# Substitutions at a nanobody interface with a bacterial DUF433 protein

The surface covered by the nanobody lay across several helices and adjoining loops of a bacterial DUF433 domain-containing protein, where hydrophobic side chains were interspersed with glutamates and lysines. All structures were computed, and every effect was inferred by comparing modelled interfaces rather than measured.

Target sequence: MGATTVKHIKHPYVSFSPKISRGAPVITGTRVRVTDVAIEYDRLGFSPDQIVEAHPHLTLEAVHDALSYYYENRVSLDQKIRKEKDFIKKLSSKSTSFLKKALG

Starting nanobody: QVQLVESGGGVVQPGRSLRLSCAASGFTGIIYFVGWYRQAPGKQRELVASIFLAYDIINYADSVKGRFTISRDNSKNTMYLQMNSLKPEDTAVYYCATDSVTRRKVYDYWGQGTQVTVSS

Numbering ran sequentially along each chain, without an antibody scheme. Residues belong to the binder unless assigned to the target. Each mutant was built from, and compared with, the best design up to that point, called the reference.

## The CDR1 and CDR3 loops

In G29A+F33G+D108E, G29 had grazed target F46, while F33 and D108 had no stable partner. The combination was predicted to be harmless, but did not displace the reference. E108 formed a salt bridge with target K100, and A29 brushed target A54. An ion pair at the rim may add little because water competes for both charges.

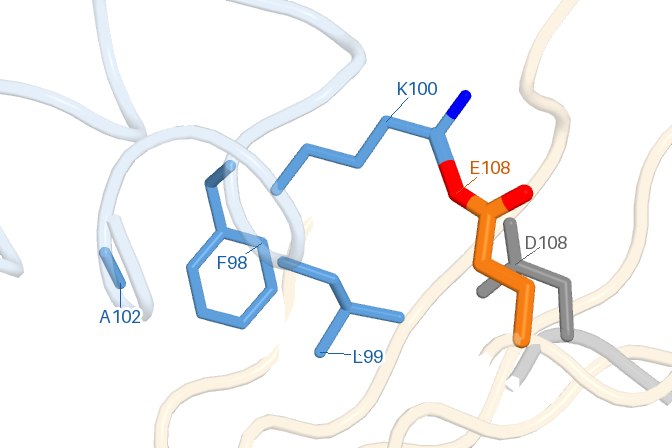
D108E beside target F98, L99 and K100, with the old side chain in gray, the new one in orange and target residues in blue. The close-ups each come from a single predicted structure, whose polar contacts are dashed; some don't hold up in repeat predictions, and the text doesn't count them.

I30F+T98M+R104Y enlarged an isoleucine nestled against target E40, F46 and A54; T98 had no steady contact, and R104 only skimmed target A54. Predicted affinity fell. No reliable binding pose emerged, so crowding by the phenyl ring remained a conjecture.

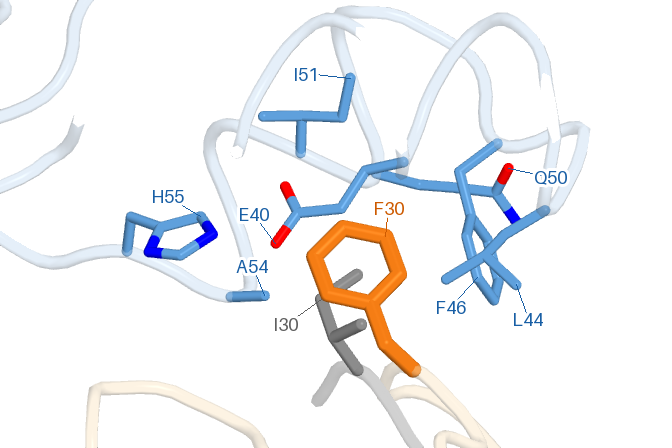
I30F among target E40, F46, I51 and A54.

F33V+R104T shortened the unengaged F33 and the arginine at the edge of target A54. Predicted affinity was essentially unchanged, and the reference was kept. Neither new residue engaged the target, and R103 lost its backbone hydrogen bond to target A54. The two original side chains apparently contributed little.

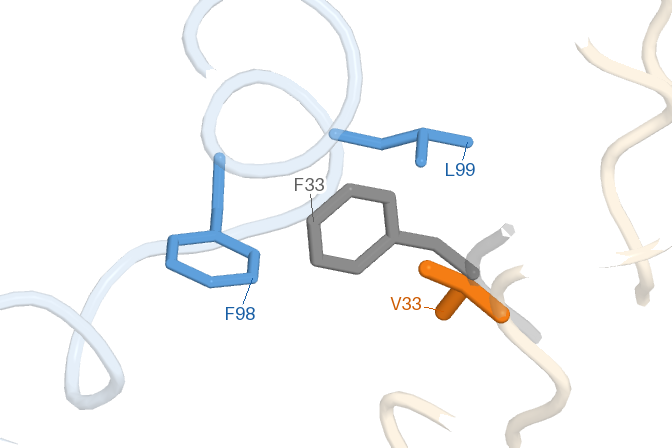
F33V near target F98 and L99.

## CDR2 and its neighbouring loops

A54N+A97L+D99I altered an alanine lightly touching target I39, R43 and L44, along with two CDR3 residues lacking stable contacts. This mutant was predicted to bind worse. It could not be placed with confidence, leaving open whether the polar asparagine or a disturbed CDR3 base was responsible.

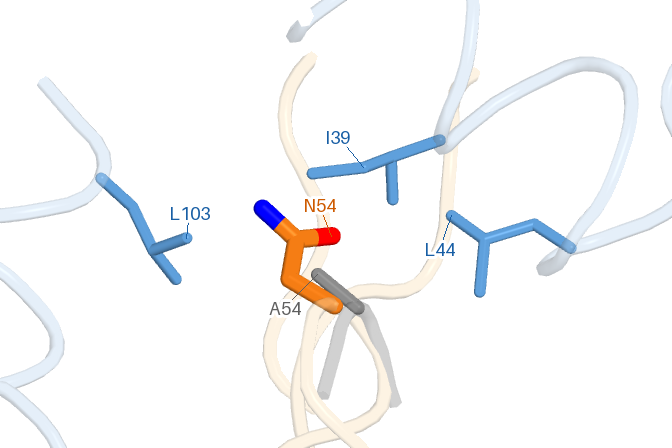
Binder A54N with target I39, L44 and L103.

I57V+V101Y trimmed a residue lying against target K85, I88 and K89 and enlarged one that just reached target A54. The pair was predicted to be helpful and became the reference. V57 kept the same partners, Y101 rested on target H55, and R104 met target P56, although Y55 lost a backbone hydrogen bond to target K85. The new aromatic contact was a plausible source of the gain, but neither substitution was tested alone.

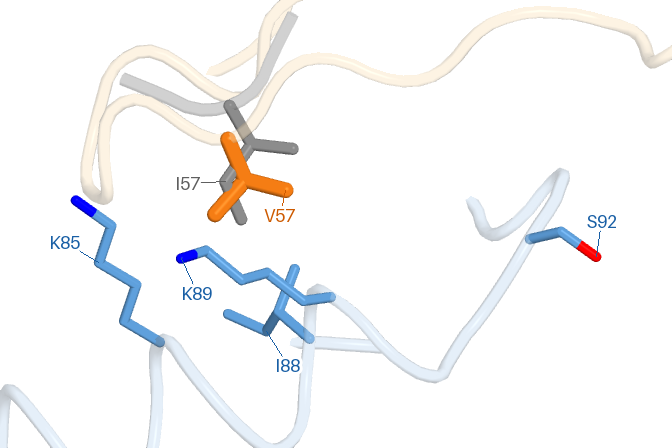
I57V against target K85, I88, K89 and S92.

I30V+I31L+V57A shortened the side chains facing target E40, F46 and A54 (I30) and target K85, I88 and K89 (V57), and reshaped I31, which skirted target L44 and F46. Predicted affinity fell sharply. No dependable pose was obtained; even conservative changes may have removed too much hydrophobic surface when made in two loops at once.

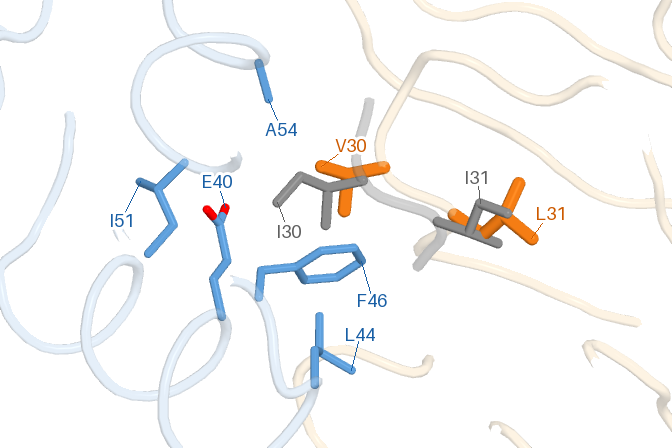
I30V+I31L near target E40, L44, F46 and A54.

Y55F+V57S+Y101L changed V57 on the target helix, Y101 on target H55, and Y55, which lay among target I39, I81, E84, K85 and I88 and hydrogen-bonded to that glutamate. The set was expected to hurt considerably. Its pose was uncertain, but phenylalanine lacks the hydrogen-bonding hydroxyl, and serine offers little nonpolar surface.

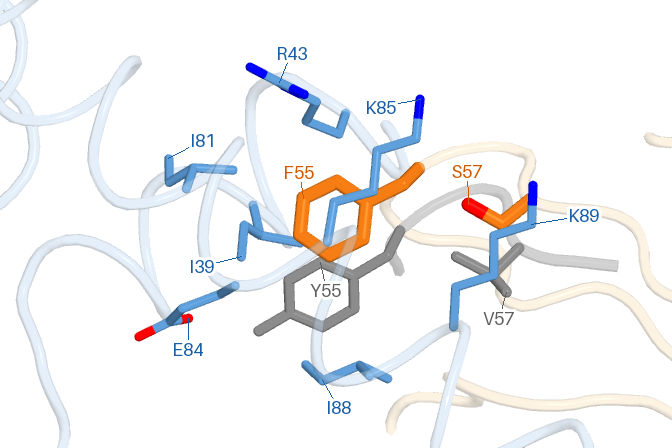
Y55F+V57S with target I39, I81, E84, K85, I88 and K89.

## The CDR3 tip and the CDR2 pocket

F33H+T102L+R104G replaced the still unengaged F33, a threonine bordering target E53 and A54, and the arginine resting on target P56. Predicted affinity rose markedly, making this mutant the reference. In a shifted pose, H33 lay against target F98 and L99, while F52 left target L99 and I30 reached target I51. L102 leaned on target E53, G104 made a backbone hydrogen bond with target A54, and R103 gained both a backbone hydrogen bond and a salt bridge with target E53. Glycine's flexibility may have let the two main chains pair, although the credit could not be divided among the substitutions.

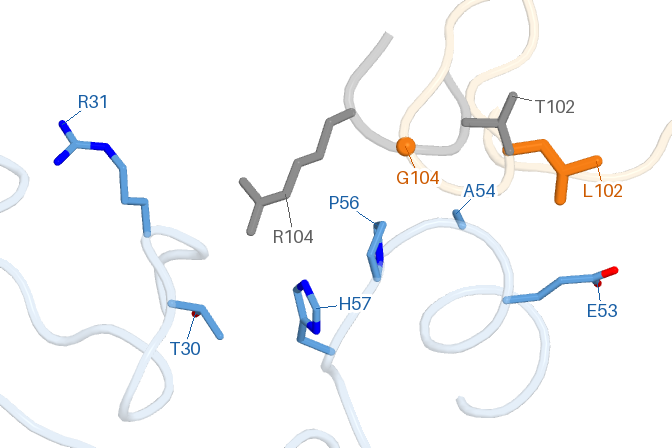
T102L+R104G beside target E53, A54, P56 and H57.

Y55I+Y101L+L102F exchanged the tyrosine in the pocket around target E84, the tyrosine now on target A54 and H55, and the leucine on target E53. The mutant was predicted to bind much worse. L101 and F102 retained their partners, whereas I55 kept only target K85 and I88 and made no hydrogen bond. An underfilled pocket was the likeliest explanation.

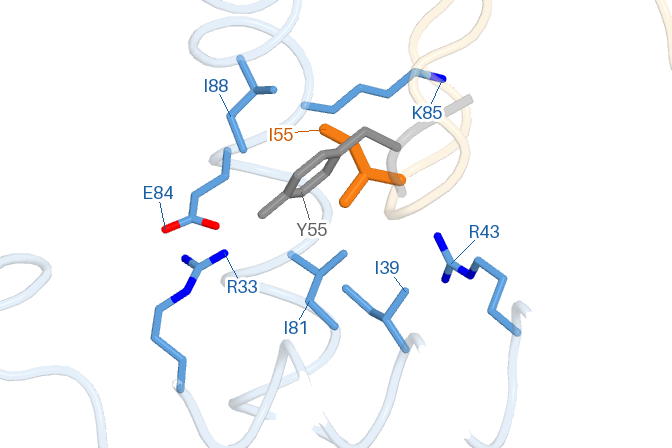
Y55I among target I39, I81, E84, K85 and I88.

Y32T+A54L+V57Q removed a tyrosine that hydrogen-bonded to target E40 and touched target L44, enlarged the alanine near target I39, R43 and L44, and made the valine on target I88 polar. Predicted affinity was far lower. No convincing complex was modelled, though threonine was probably too short to replace the tyrosine's bond.

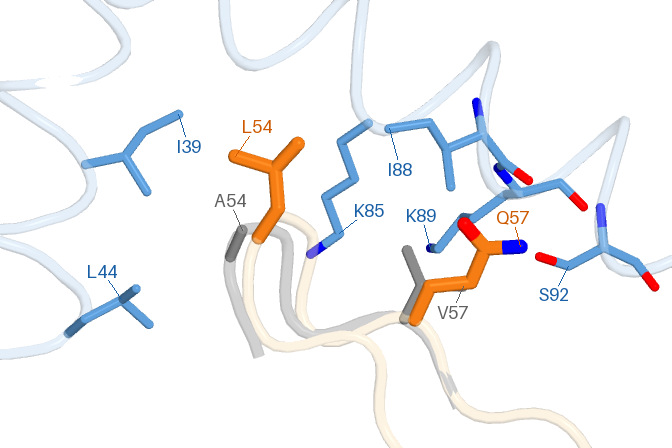
A54L+V57Q laid onto the reference pose, with target I39, L44, K85, I88 and K89.

Y55F+Y101I took the hydroxyl from the tyrosine bonded to target E84 and the ring from the one on target A54 and H55. Together they were predicted to be very harmful. F55 lost the hydrogen bond and its contacts with target I39 and E84, and I101 lost target H55. Hydrophobicity alone seemed insufficient at one or both positions.

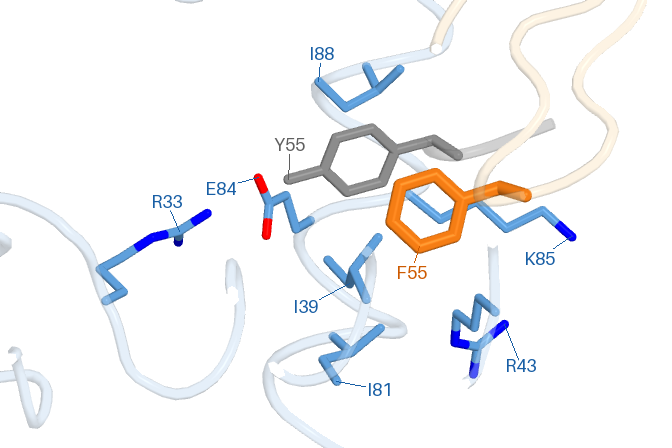
Y55F with target I39, I81, E84, K85 and I88.

## The CDR1 edge near target F46

G29K+V57I put a lysine in place of the glycine grazing target F46 and restored isoleucine against target K85, I88 and K89. Predicted affinity fell steeply. I57 held the same partners and K29 found none, but the binder shifted: F52 gained target L103, while L102 and R103 lost their interactions with target E53. Because the starting design had accommodated I57, the lysine was the more likely, though unproven, cause.

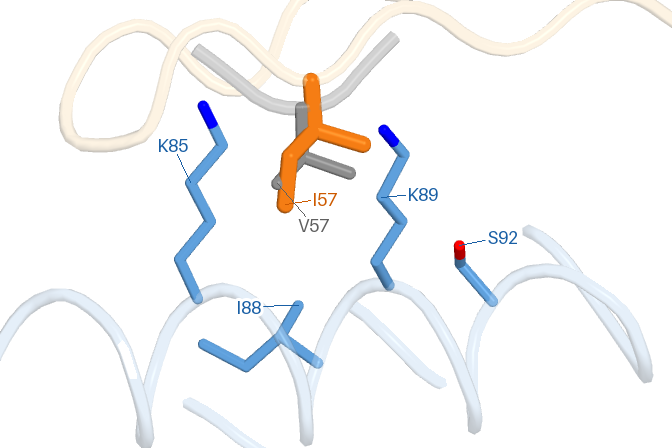
V57I beside target K85, I88, K89 and S92.

G29S+I30F+Y101H altered the same glycine, the isoleucine enclosed by target E40, F46, I51 and A54, and the tyrosine on target A54 and H55. It was expected to hurt badly, and its pose could not be established. Both mutants containing I30F had thus lacked a reliable pose, consistent with a site too tight for a ring, although each carried other changes.

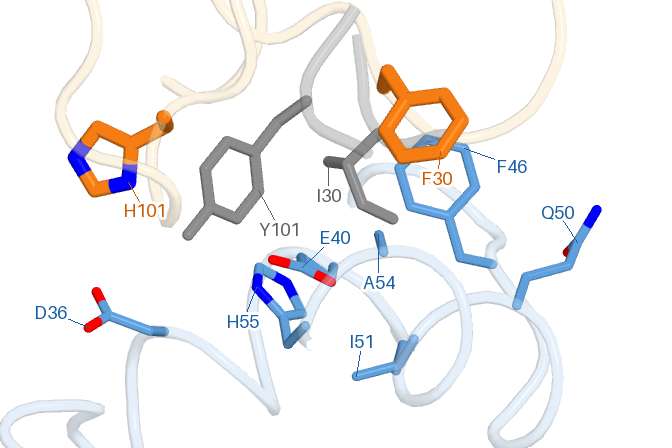
I30F+Y101H with target E40, F46, I51, A54 and H55.

G29V+D108I placed branched hydrophobic residues at two peripheral sites, one just touching target F46 and one without a steady partner. Predicted affinity was much lower. V29 brushed target A54, and I108 skimmed target S97 and K100. The pose moved, bringing T28 to target E53, Y37 to the backbone of target T96 and F52 to target L99. These gains apparently failed to offset losses in CDR3, where Y101 left target A54, and target E53 lost both the L102 contact and the R103 backbone bond.

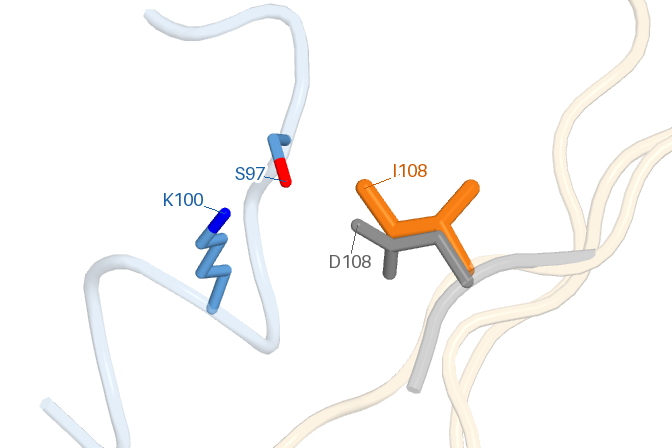
D108I near target S97 and K100, with the reference binder laid onto the new pose.

## The residues around target E40 and E84

Y32H+N59R+Y101R replaced the tyrosine on target E40 and L44, an asparagine marginally touching target S92, and the tyrosine on target A54 and H55. The result was predicted to bind far worse. In a shifted pose, R59 hydrogen-bonded to the backbone of target I88 and S92 and touched target L99, R101 bonded to the backbone of target G104, and F52 reached target L103. H32 kept the bond to target E40. However, positions 32 and 101 no longer covered target L44 and H55, suggesting that added hydrogen bonds did not compensate for tyrosine packing.

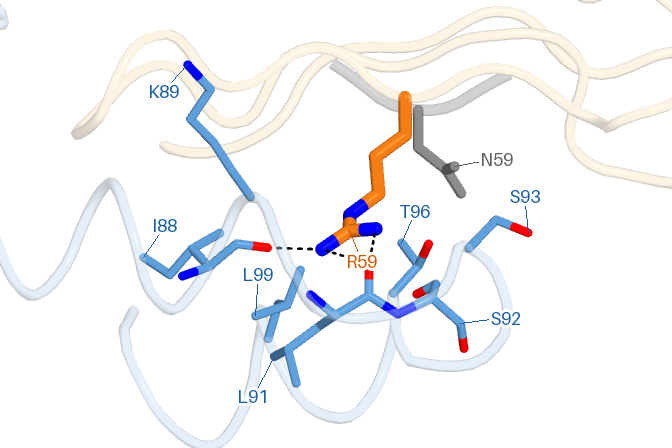
N59R with target I88, S92, T96 and L99.

Y32R+Y55L+N59H changed the tyrosines bonded to target E40 and E84, together with the asparagine near target S92. A large fall in predicted affinity followed. There was no trustworthy pose to inspect, but losing both tyrosine–glutamate pairs was a reasonable explanation, despite arginine's complementary charge.

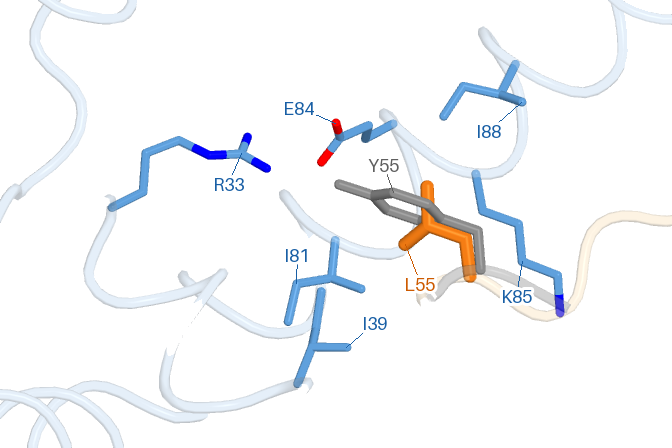
Y55L near target I39, I81, E84, K85 and I88.

G29L+A54G added a side chain beside target F46 and removed the methyl group near target I39, R43 and L44. The pair was predicted to be harmful. Both positions kept their faint contacts, yet the binder moved, with F52 meeting target L99 and K76 meeting target L44. Y32 left target L44, and target E53 again lost the L102 contact and the R103 backbone bond. This recurring pattern suggested that G29 helped preserve the orientation CDR3 needed.

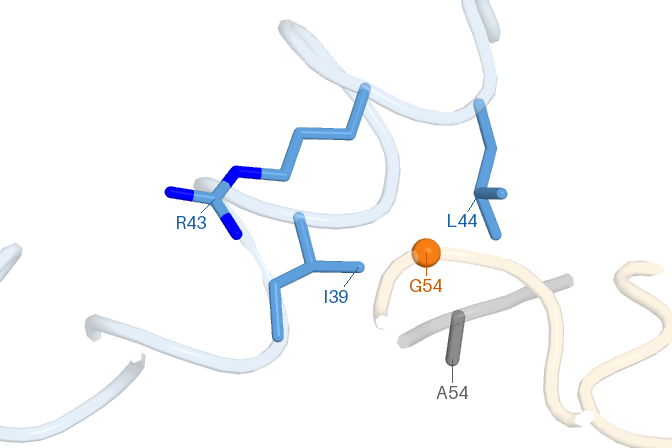
Binder A54G with target I39, R43 and L44.

Y55V+D56Q shrank the pocket tyrosine and neutralized an aspartate at the fringe of target K85. These changes were expected to hurt severely. V55 touched only target K85, Q56 had no stable partner, and I30 lost target I51. Valine was presumably too small to span the pocket.

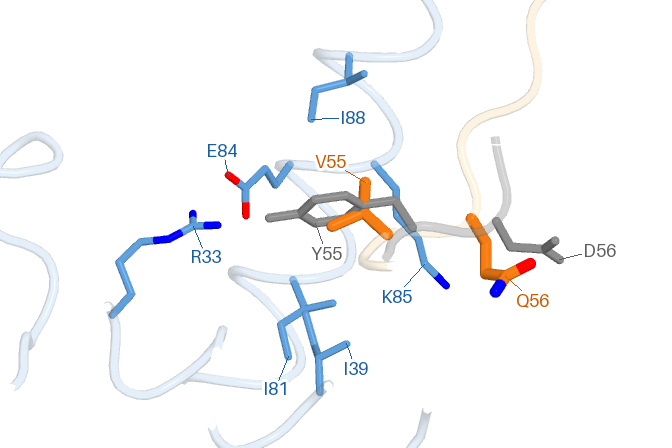
Y55V+D56Q beside target I39, I81, E84, K85 and I88.

I31T+Y55L+Y101V altered the isoleucine now resting on target F46 and the tyrosines at target E84 and H55. Predicted affinity was lower. The pose shifted, L55 retained only target E84 and K85 without a hydrogen bond, and T31 and V101 made merely glancing contacts. Thinner packing probably accounted for the loss, but the contacts did not explain why it was milder than in other Y55 mutants.

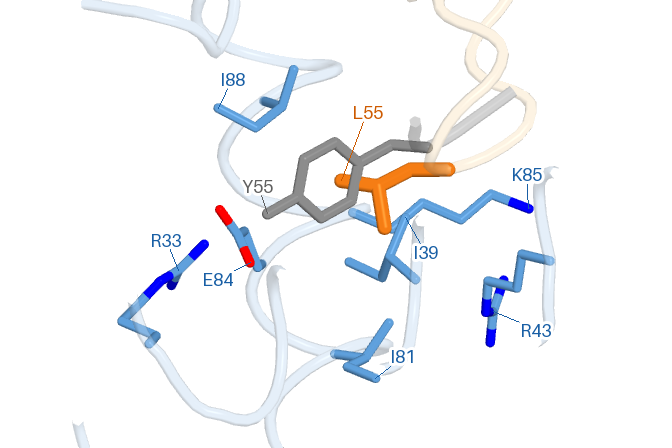
Y55L among target I39, R43, I81, E84, K85 and I88.

## The interface as a whole

The best design carried F33H+I57V+V101Y+T102L+R104G. It was predicted to bind far better than the starting nanobody, and its interface was modelled with moderate confidence.

Final nanobody: QVQLVESGGGVVQPGRSLRLSCAASGFTGIIYHVGWYRQAPGKQRELVASIFLAYDVINYADSVKGRFTISRDNSKNTMYLQMNSLKPEDTAVYYCATDSYLRGKVYDYWGQGTQVTVSS

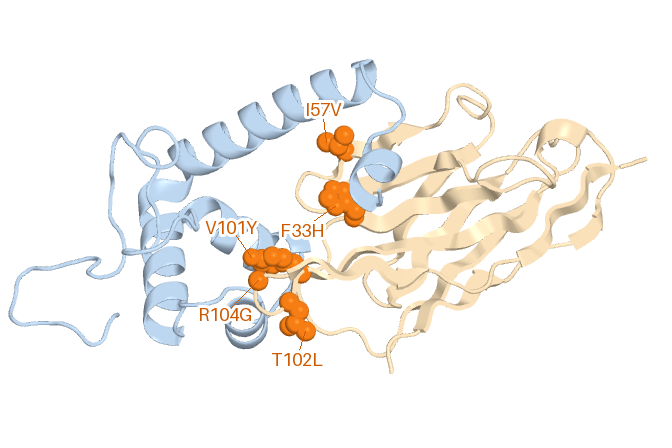
The final complex, with the target in pale blue, the binder in pale orange and side chains differing from the start as orange spheres.

The predictions favored a tyrosine in each CDR: Y32 bonded to target E40, Y55 filling the pocket and bonded to target E84, and Y101 covering target A54 and H55. Around them they favored medium-sized aliphatic residues, with I30 and I31 on target F46 and V57 alongside F52 on target I88, while H33 and Y37 covered target L99. At the CDR3 tip, they favored leucine, arginine and glycine at positions 102 to 104, which combined backbone pairing to target E53 and A54 with a salt bridge to the glutamate.

They disfavored mutants that replaced any of the three tyrosines, resized I30 or binder A54, or gave position 29 a side chain once the CDR3 pairing had formed. Since substitutions always came in groups, these preferences remained inferences. Extra contacts at the rim did not raise predicted affinity when the central packing or the CDR3 pairing was lost.